A nanobody against a DUF4258 domain-containing protein from Planctomycetia

The binder covers a surface built mainly from the target's strands, where hydrophobic and acidic side chains lie together, bordered by loops and a bit of helix. Every structure and binding effect described here is computed, and none is measured.

Target, possibly one domain of the full protein: MRHRFLWDDEPDIGNVDHIAEHGLTTDDVESAFEDIQKHTTSRSSGRPAIWGVTDDGRMIFVAYEVIDKDENLIYVHTAFEKESD

Starting nanobody: QVKLEESGGGLVQAGGSLRLSCAASERISDNYYMAWFRQAPGAEREFVAVIIMSGSATYYADSVKGRFTISRDNAKVTVYLQMNNLKREDTAVYFCAVGRLGSSVTDPSNYDYWGQGTQVTVSS

Numbering runs sequentially along each chain, without an antibody scheme. Each round makes substitutions in the binder and compares the result with the incumbent, the best design so far.

Q: Can the S56W/Y59L variant, altered in CDR2, out-bind the starting design in the prediction?

A: No, it falls far short, with no reliable pose. Binder S56 hydrogen-bonds to D8 in a target loop, while binder Y59 lies against target I67, D68 and L73 and hydrogen-bonds to D68. Tryptophan may crowd the loop, and leucine has no hydroxyl to offer.

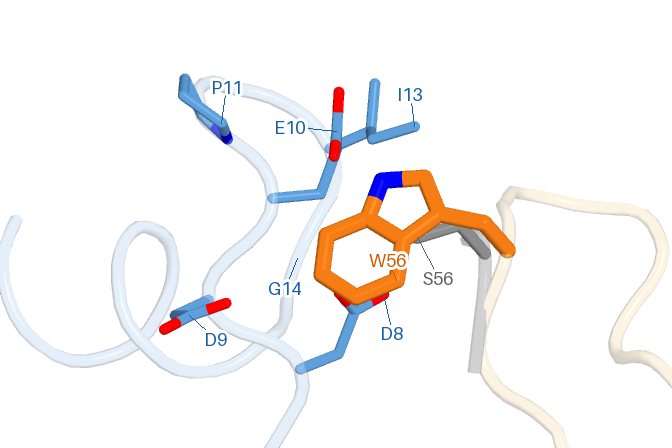
S56W overlaid on the earlier pose near target D8, E10 and I13, with the old side chain gray, the new one orange and target residues blue. Here and below, any dashes link polar atoms that lie close in one sampled model; the description keeps to bonds found in a majority of the models.

Q: What is the expected binding outcome of S56E/A57G in CDR2?

A: Likely much impaired, and the complex cannot be placed with confidence. Binder A57 nestles against target L6, D8 and Y75, its backbone hydrogen-bonded to D8. Glycine removes that methyl group, and glutamate puts an acid where serine bonded to an acid. Either could be responsible.

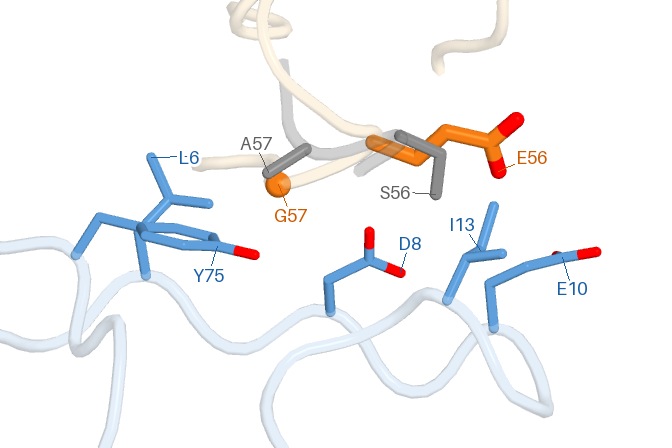
S56E/A57G with target L6, D8 and Y75.

Q: True or false: I52D/Y59H, also in CDR2, is predicted to cost the binder some binding.

A: True, and the loss is large, leaving no dependable pose. Binder I52 rests on target Y75, a hydrophobic contact poorly suited to aspartate. Histidine is shorter than tyrosine and may fail to reach target D68. The starting design remains the incumbent.

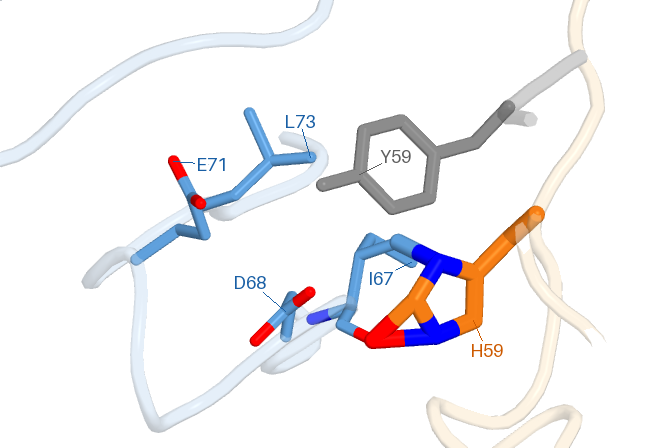
Y59H with target I67, D68 and L73.

Q: Can S103Y/S104D, in CDR3, beat the incumbent's predicted binding?

A: Yes, it can, and it becomes the incumbent. Binder Y103 only grazes target V66, as serine did. Binder D104 keeps the hydrogen bond to the backbone of target K69 and adds packing against that lysine. This may help, but D104 also sits near the like charge of target D68, and binder G102 loses its backbone bond to target E65, so the explanation is incomplete.

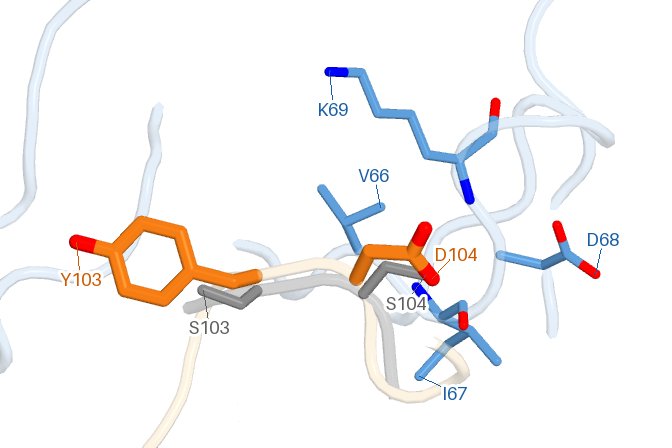
S103Y/S104D with target V66, D68 and K69.

Q: How is D104E/T106N, in CDR3, expected to compare?

A: Likely much impaired, with no trustworthy pose. Binder D104 contacts target K69, and binder T106 leans on target D68. Glutamate lengthens an acid already close to D68, while asparagine gives up threonine's compact branched shape. Their effects cannot be separated here.

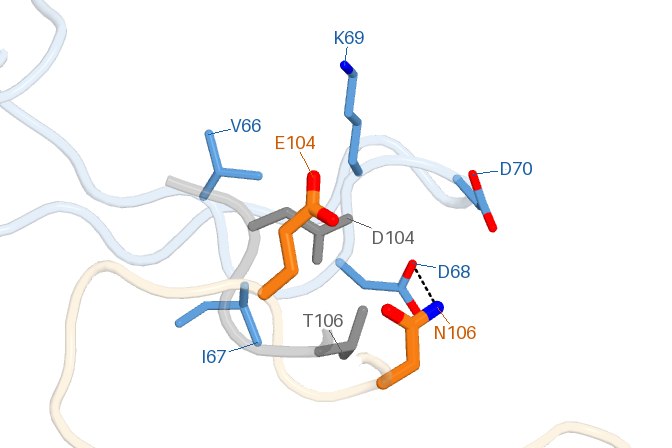
D104E/T106N with target I67, D68 and K69.

Q: True or false: Y33D/S54A, in CDR1 and CDR2 respectively, would weaken modelled binding.

A: False; it gains greatly, and both substitutions carry forward. Binder Y33, which touched target E65 at the start, has no steady contact in the incumbent, and D33 brings a like charge near E65. Binder A54 brushes target I13, H18 and H77, where serine brushed I13, Y75 and H77. Binder N31 gains a backbone hydrogen bond to target R47. The binder may be seating differently, but these contacts hardly explain so large a gain.

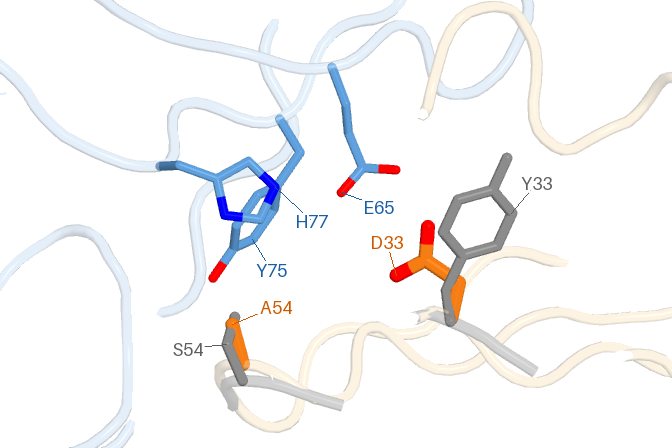
Y33D/S54A with target E65, Y75 and H77.

Q: Can the CDR2 variant A57P/Y59I out-bind this incumbent in the model?

A: No, it falls far short and finds no convincing pose. Proline lacks the backbone NH with which binder A57 can bond to target D8. Isoleucine is hydrophobic enough for target I67 and L73 but cannot replace tyrosine's hydrogen bond to D68.

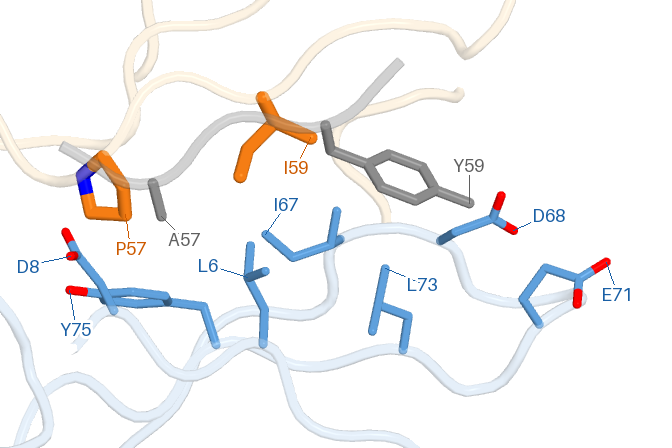
A57P/Y59I with target L6, D8, I67, D68 and L73.

Q: What binding is expected from Y59L/R100G, in CDR2 and CDR3?

A: Likely far weaker binding, with the pose unresolved. Binder R100 only skims target R47, so glycine sacrifices little direct contact, though it may loosen the loop. Leucine again removes the ring and hydroxyl that meet target I67, D68 and L73.

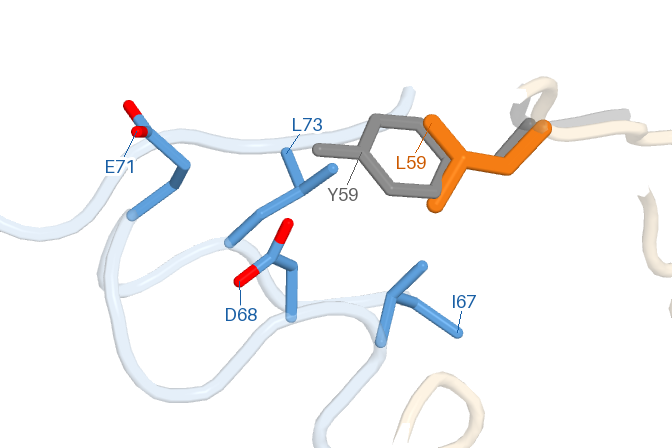
Y59L with target I67, D68, E71 and L73.

Q: True or false: Y59M/T106N, in CDR2 and CDR3, would cost predicted binding.

A: True, much is lost, and no pose is reliable. Both binder Y59 and T106 touch target D68, and T106 now also pairs its backbone with target I67. Flexible methionine and polar asparagine may undermine this patch from both sides.

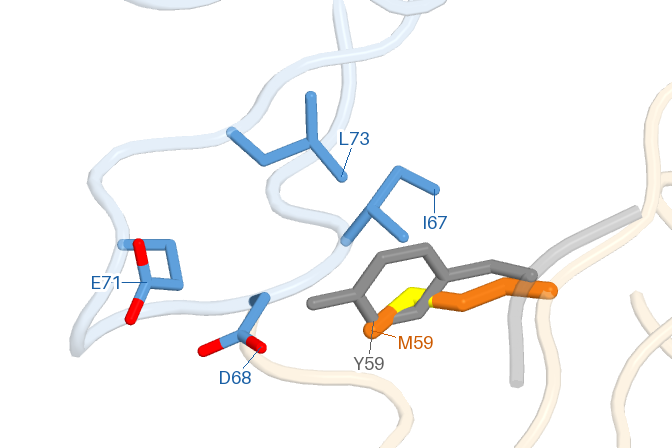
Y59M with target I67, D68 and L73.

Q: Can Y103S/D104S, which restores the original CDR3 serines, out-bind the incumbent in the prediction?

A: No, it ties, and the incumbent stays. By now binder Y103 lies against target P48 and hydrogen-bonds to the backbone of G46, whereas serine just grazes V66. Binder S104 bonds to the backbone of target I67 and K69 and removes the like charge near D68. Backbone pairing with target V66 disappears at binder positions 102 and 104, while binder R100 gains a bond to the backbone of target S45. Gains and losses appear to cancel.

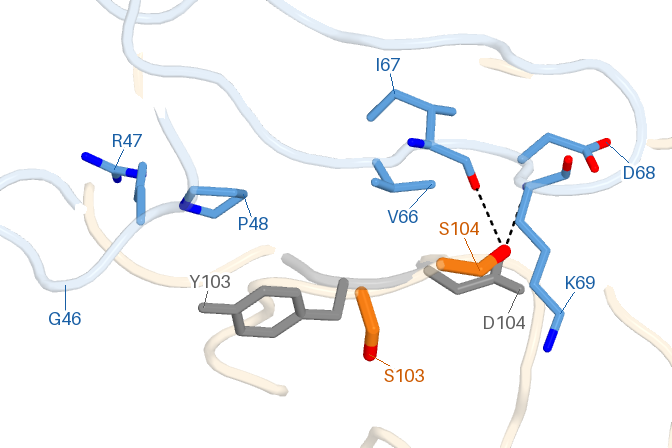
Y103S/D104S with target G46, P48, I67 and K69.

Q: What is the expected outcome of G55H/Y103W, in CDR2 and CDR3?

A: Likely much impaired. Where binder G55 made only glancing contact, histidine meets target H18, Y75 and H77 and bonds to the backbone of I13. Binder I52 and V105 also gain packing. However, binder S56 loses its bonds to target D8, and A57 leaves target L6. Binder W103 keeps target P48 but loses the bond to G46. The added bulk seems to displace contacts worth more than those it creates.

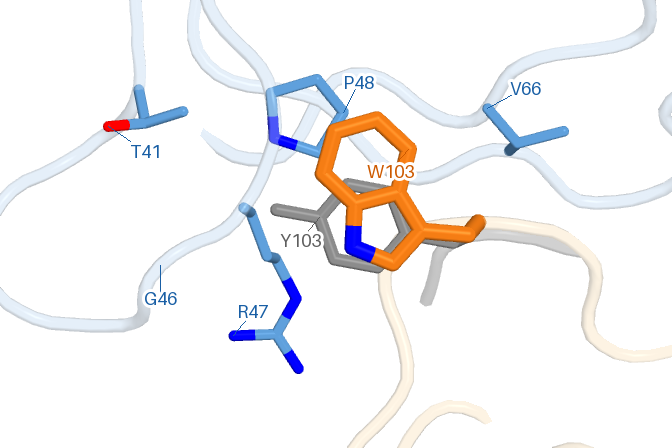
Y103W with target G46, R47 and P48.

Q: True or false: I52T/Y59L, in CDR2, would reduce computed binding.

A: True, severely, with no credible pose. Threonine keeps the branching of binder I52 but offers target Y75 less hydrophobic surface. Leucine at 59 again cannot bond to target D68. Its recurrence in poor variants makes it suspect, although it is never tested alone.

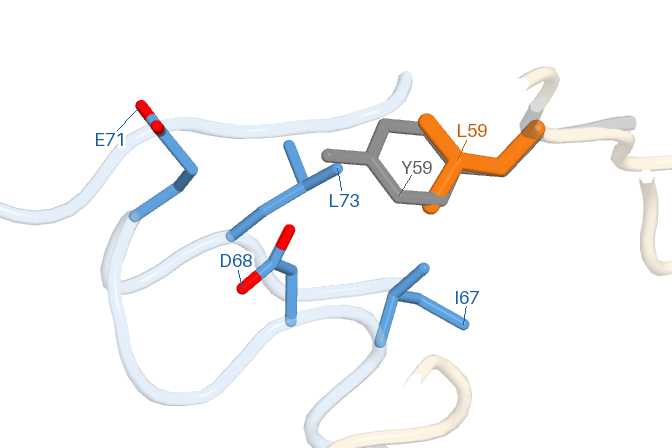
Y59L with target I67, D68 and L73.

Q: Can Y103D/D104E, in CDR3, surpass the incumbent's predicted binding?

A: No, it falls short. Binder D103 abandons target G46 and P48 for a faint touch on V66. Binder E104 contacts target V66, D68 and K69 and keeps the K69 bond, but loses backbone pairing with V66. Binder L101 gains contact with target R47, while binder N31 and T106 lose their bonds to R47 and I67. Since serines tie, extra negative charge near target D68 is a plausible burden.

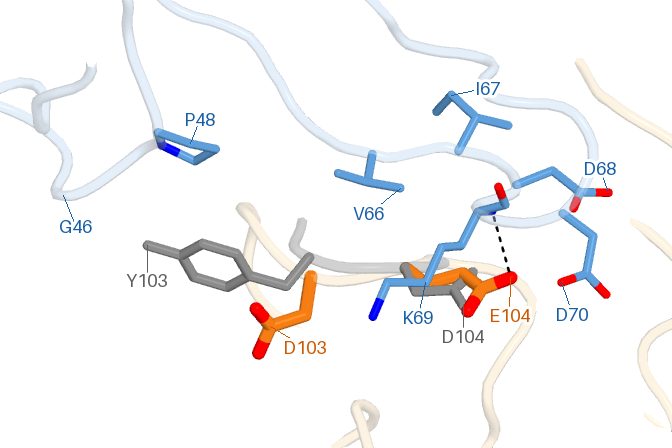
Y103D/D104E with target P48, V66, D68 and K69.

Q: How is A57Y/V105M, in CDR2 and CDR3, expected to bind?

A: Likely far worse than the incumbent. Binder Y57 still touches target L6, D8 and Y75 but loses the backbone bond to D8. Binder M105 adds contact with target E65 and keeps I67, yet no longer pairs with V66. Binder N31 and Y103 also lose their bonds to target R47 and G46. Larger side chains may pry the backbones apart.

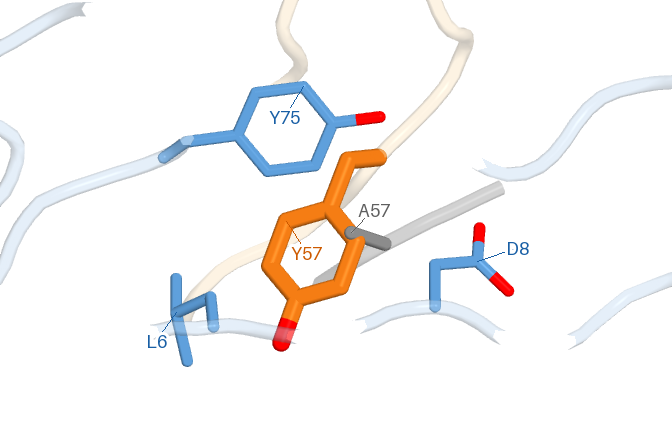
A57Y with target L6, D8 and Y75.

Q: True or false: T58I/Y103M, in CDR2 and CDR3, would cost the binder some modelled binding.

A: True, binding is lost. Binder position 58 only brushes target L6, before and after. Methionine at 103 keeps contact with target P48 but not the bond to G46, and binder N31 loses its bond to target R47. Those losses may contribute, though the earlier tie shows that tyrosine is not indispensable.

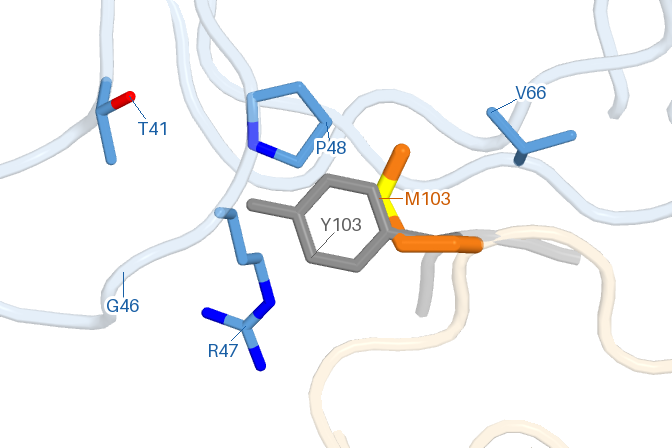
Y103M with target G46, R47 and P48.

Q: Can the CDR2 variant A57H/Y59H out-bind the incumbent in the prediction?

A: No, it falls far short, and its placement is uncertain. Histidine is probably too large for the space binder A57 fills beside target L6, D8 and Y75, and too short and polar to reproduce the contacts of binder Y59 with target I67, D68 and L73.

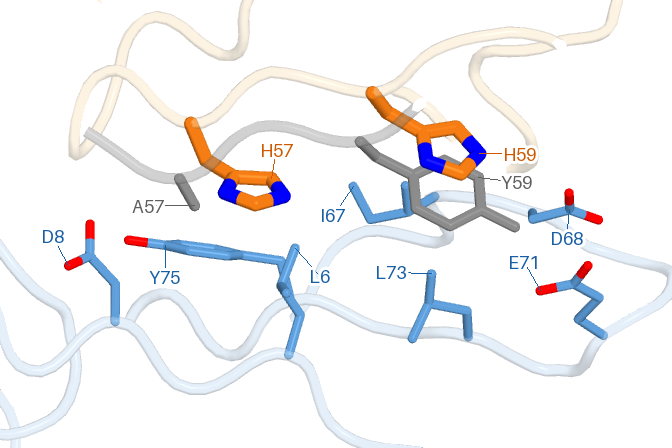
A57H/Y59H with target D8, D68, L73 and Y75.

Q: What is the expected binding outcome of N31S/G55N, in CDR1 and CDR2?

A: Likely much impaired, without a dependable pose. Binder N31 bonds to target R47 through backbone, which serine could in principle preserve. Binder G55 sits lightly against target D8, I13 and Y75, where a side chain may crowd the loop, as histidine seemed to do.

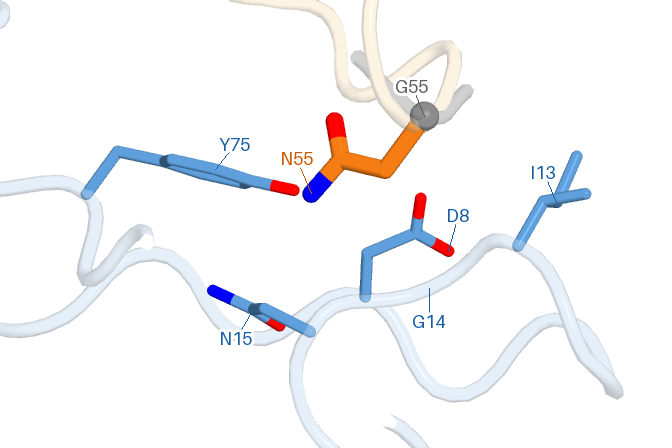
G55N overlaid on the earlier pose near target D8, I13 and Y75.

Q: True or false: G99I/D104N, in CDR3, is predicted to cost binding.

A: False; it gains binding and becomes the incumbent. Binder N104 keeps aspartate's backbone pairing with target V66 and its contacts with K69, while shedding the like charge near D68. Binder position 99 has no steady target contact either way, but isoleucine may stiffen the loop, and binder L101 now meets target R47. Either substitution could supply the gain.

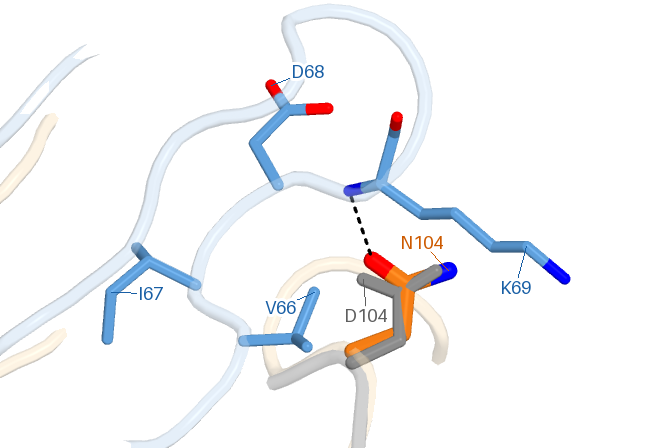
D104N with target V66, D68 and K69.

This design is the best overall, carrying Y33D/S54A/G99I/S103Y/S104N. It is predicted to bind far better than the start, with a confidently modelled interface.

Final nanobody: QVKLEESGGGLVQAGGSLRLSCAASERISDNYDMAWFRQAPGAEREFVAVIIMAGSATYYADSVKGRFTISRDNAKVTVYLQMNNLKREDTAVYFCAVIRLGYNVTDPSNYDYWGQGTQVTVSS

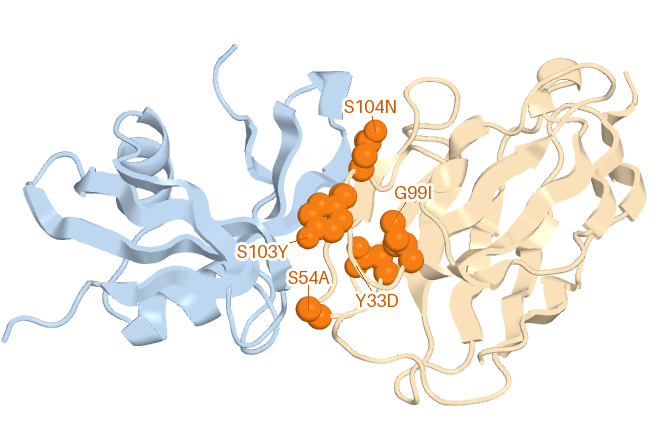
The final complex, with the target pale blue, the binder pale orange and side chains that differ from the start as orange spheres.

Q: What does this target want from a binder?

A: Because substitutions come in pairs, single-position preferences are inferences. In CDR2, the predictions favor tyrosine at 59 to cover target I67 and L73 and bond to D68, and hydrophobic isoleucine at 52 against target Y75. They also favor small G55, S56 and A57 beside target D8, with the latter two hydrogen-bonding to it. Every variant altering any of these positions fares far worse.

In CDR3, they favor backbone pairing of binder G102, N104, V105 and T106 with target V66 and I67, with compact, branched side chains at 105 and 106. A neutral polar residue at 104 suits target K69 and D68. Tyrosine at 103 reaches target G46 and P48, though paired serines at 103 and 104 do about as well as tyrosine and aspartate. Binder N31 and L101 engage target R47, and D33, A54 and I99 are favored for less clear reasons.

The predictions disfavor bulk or acid beside target D8, further acid near target D68, and new packing bought at the expense of backbone hydrogen bonds.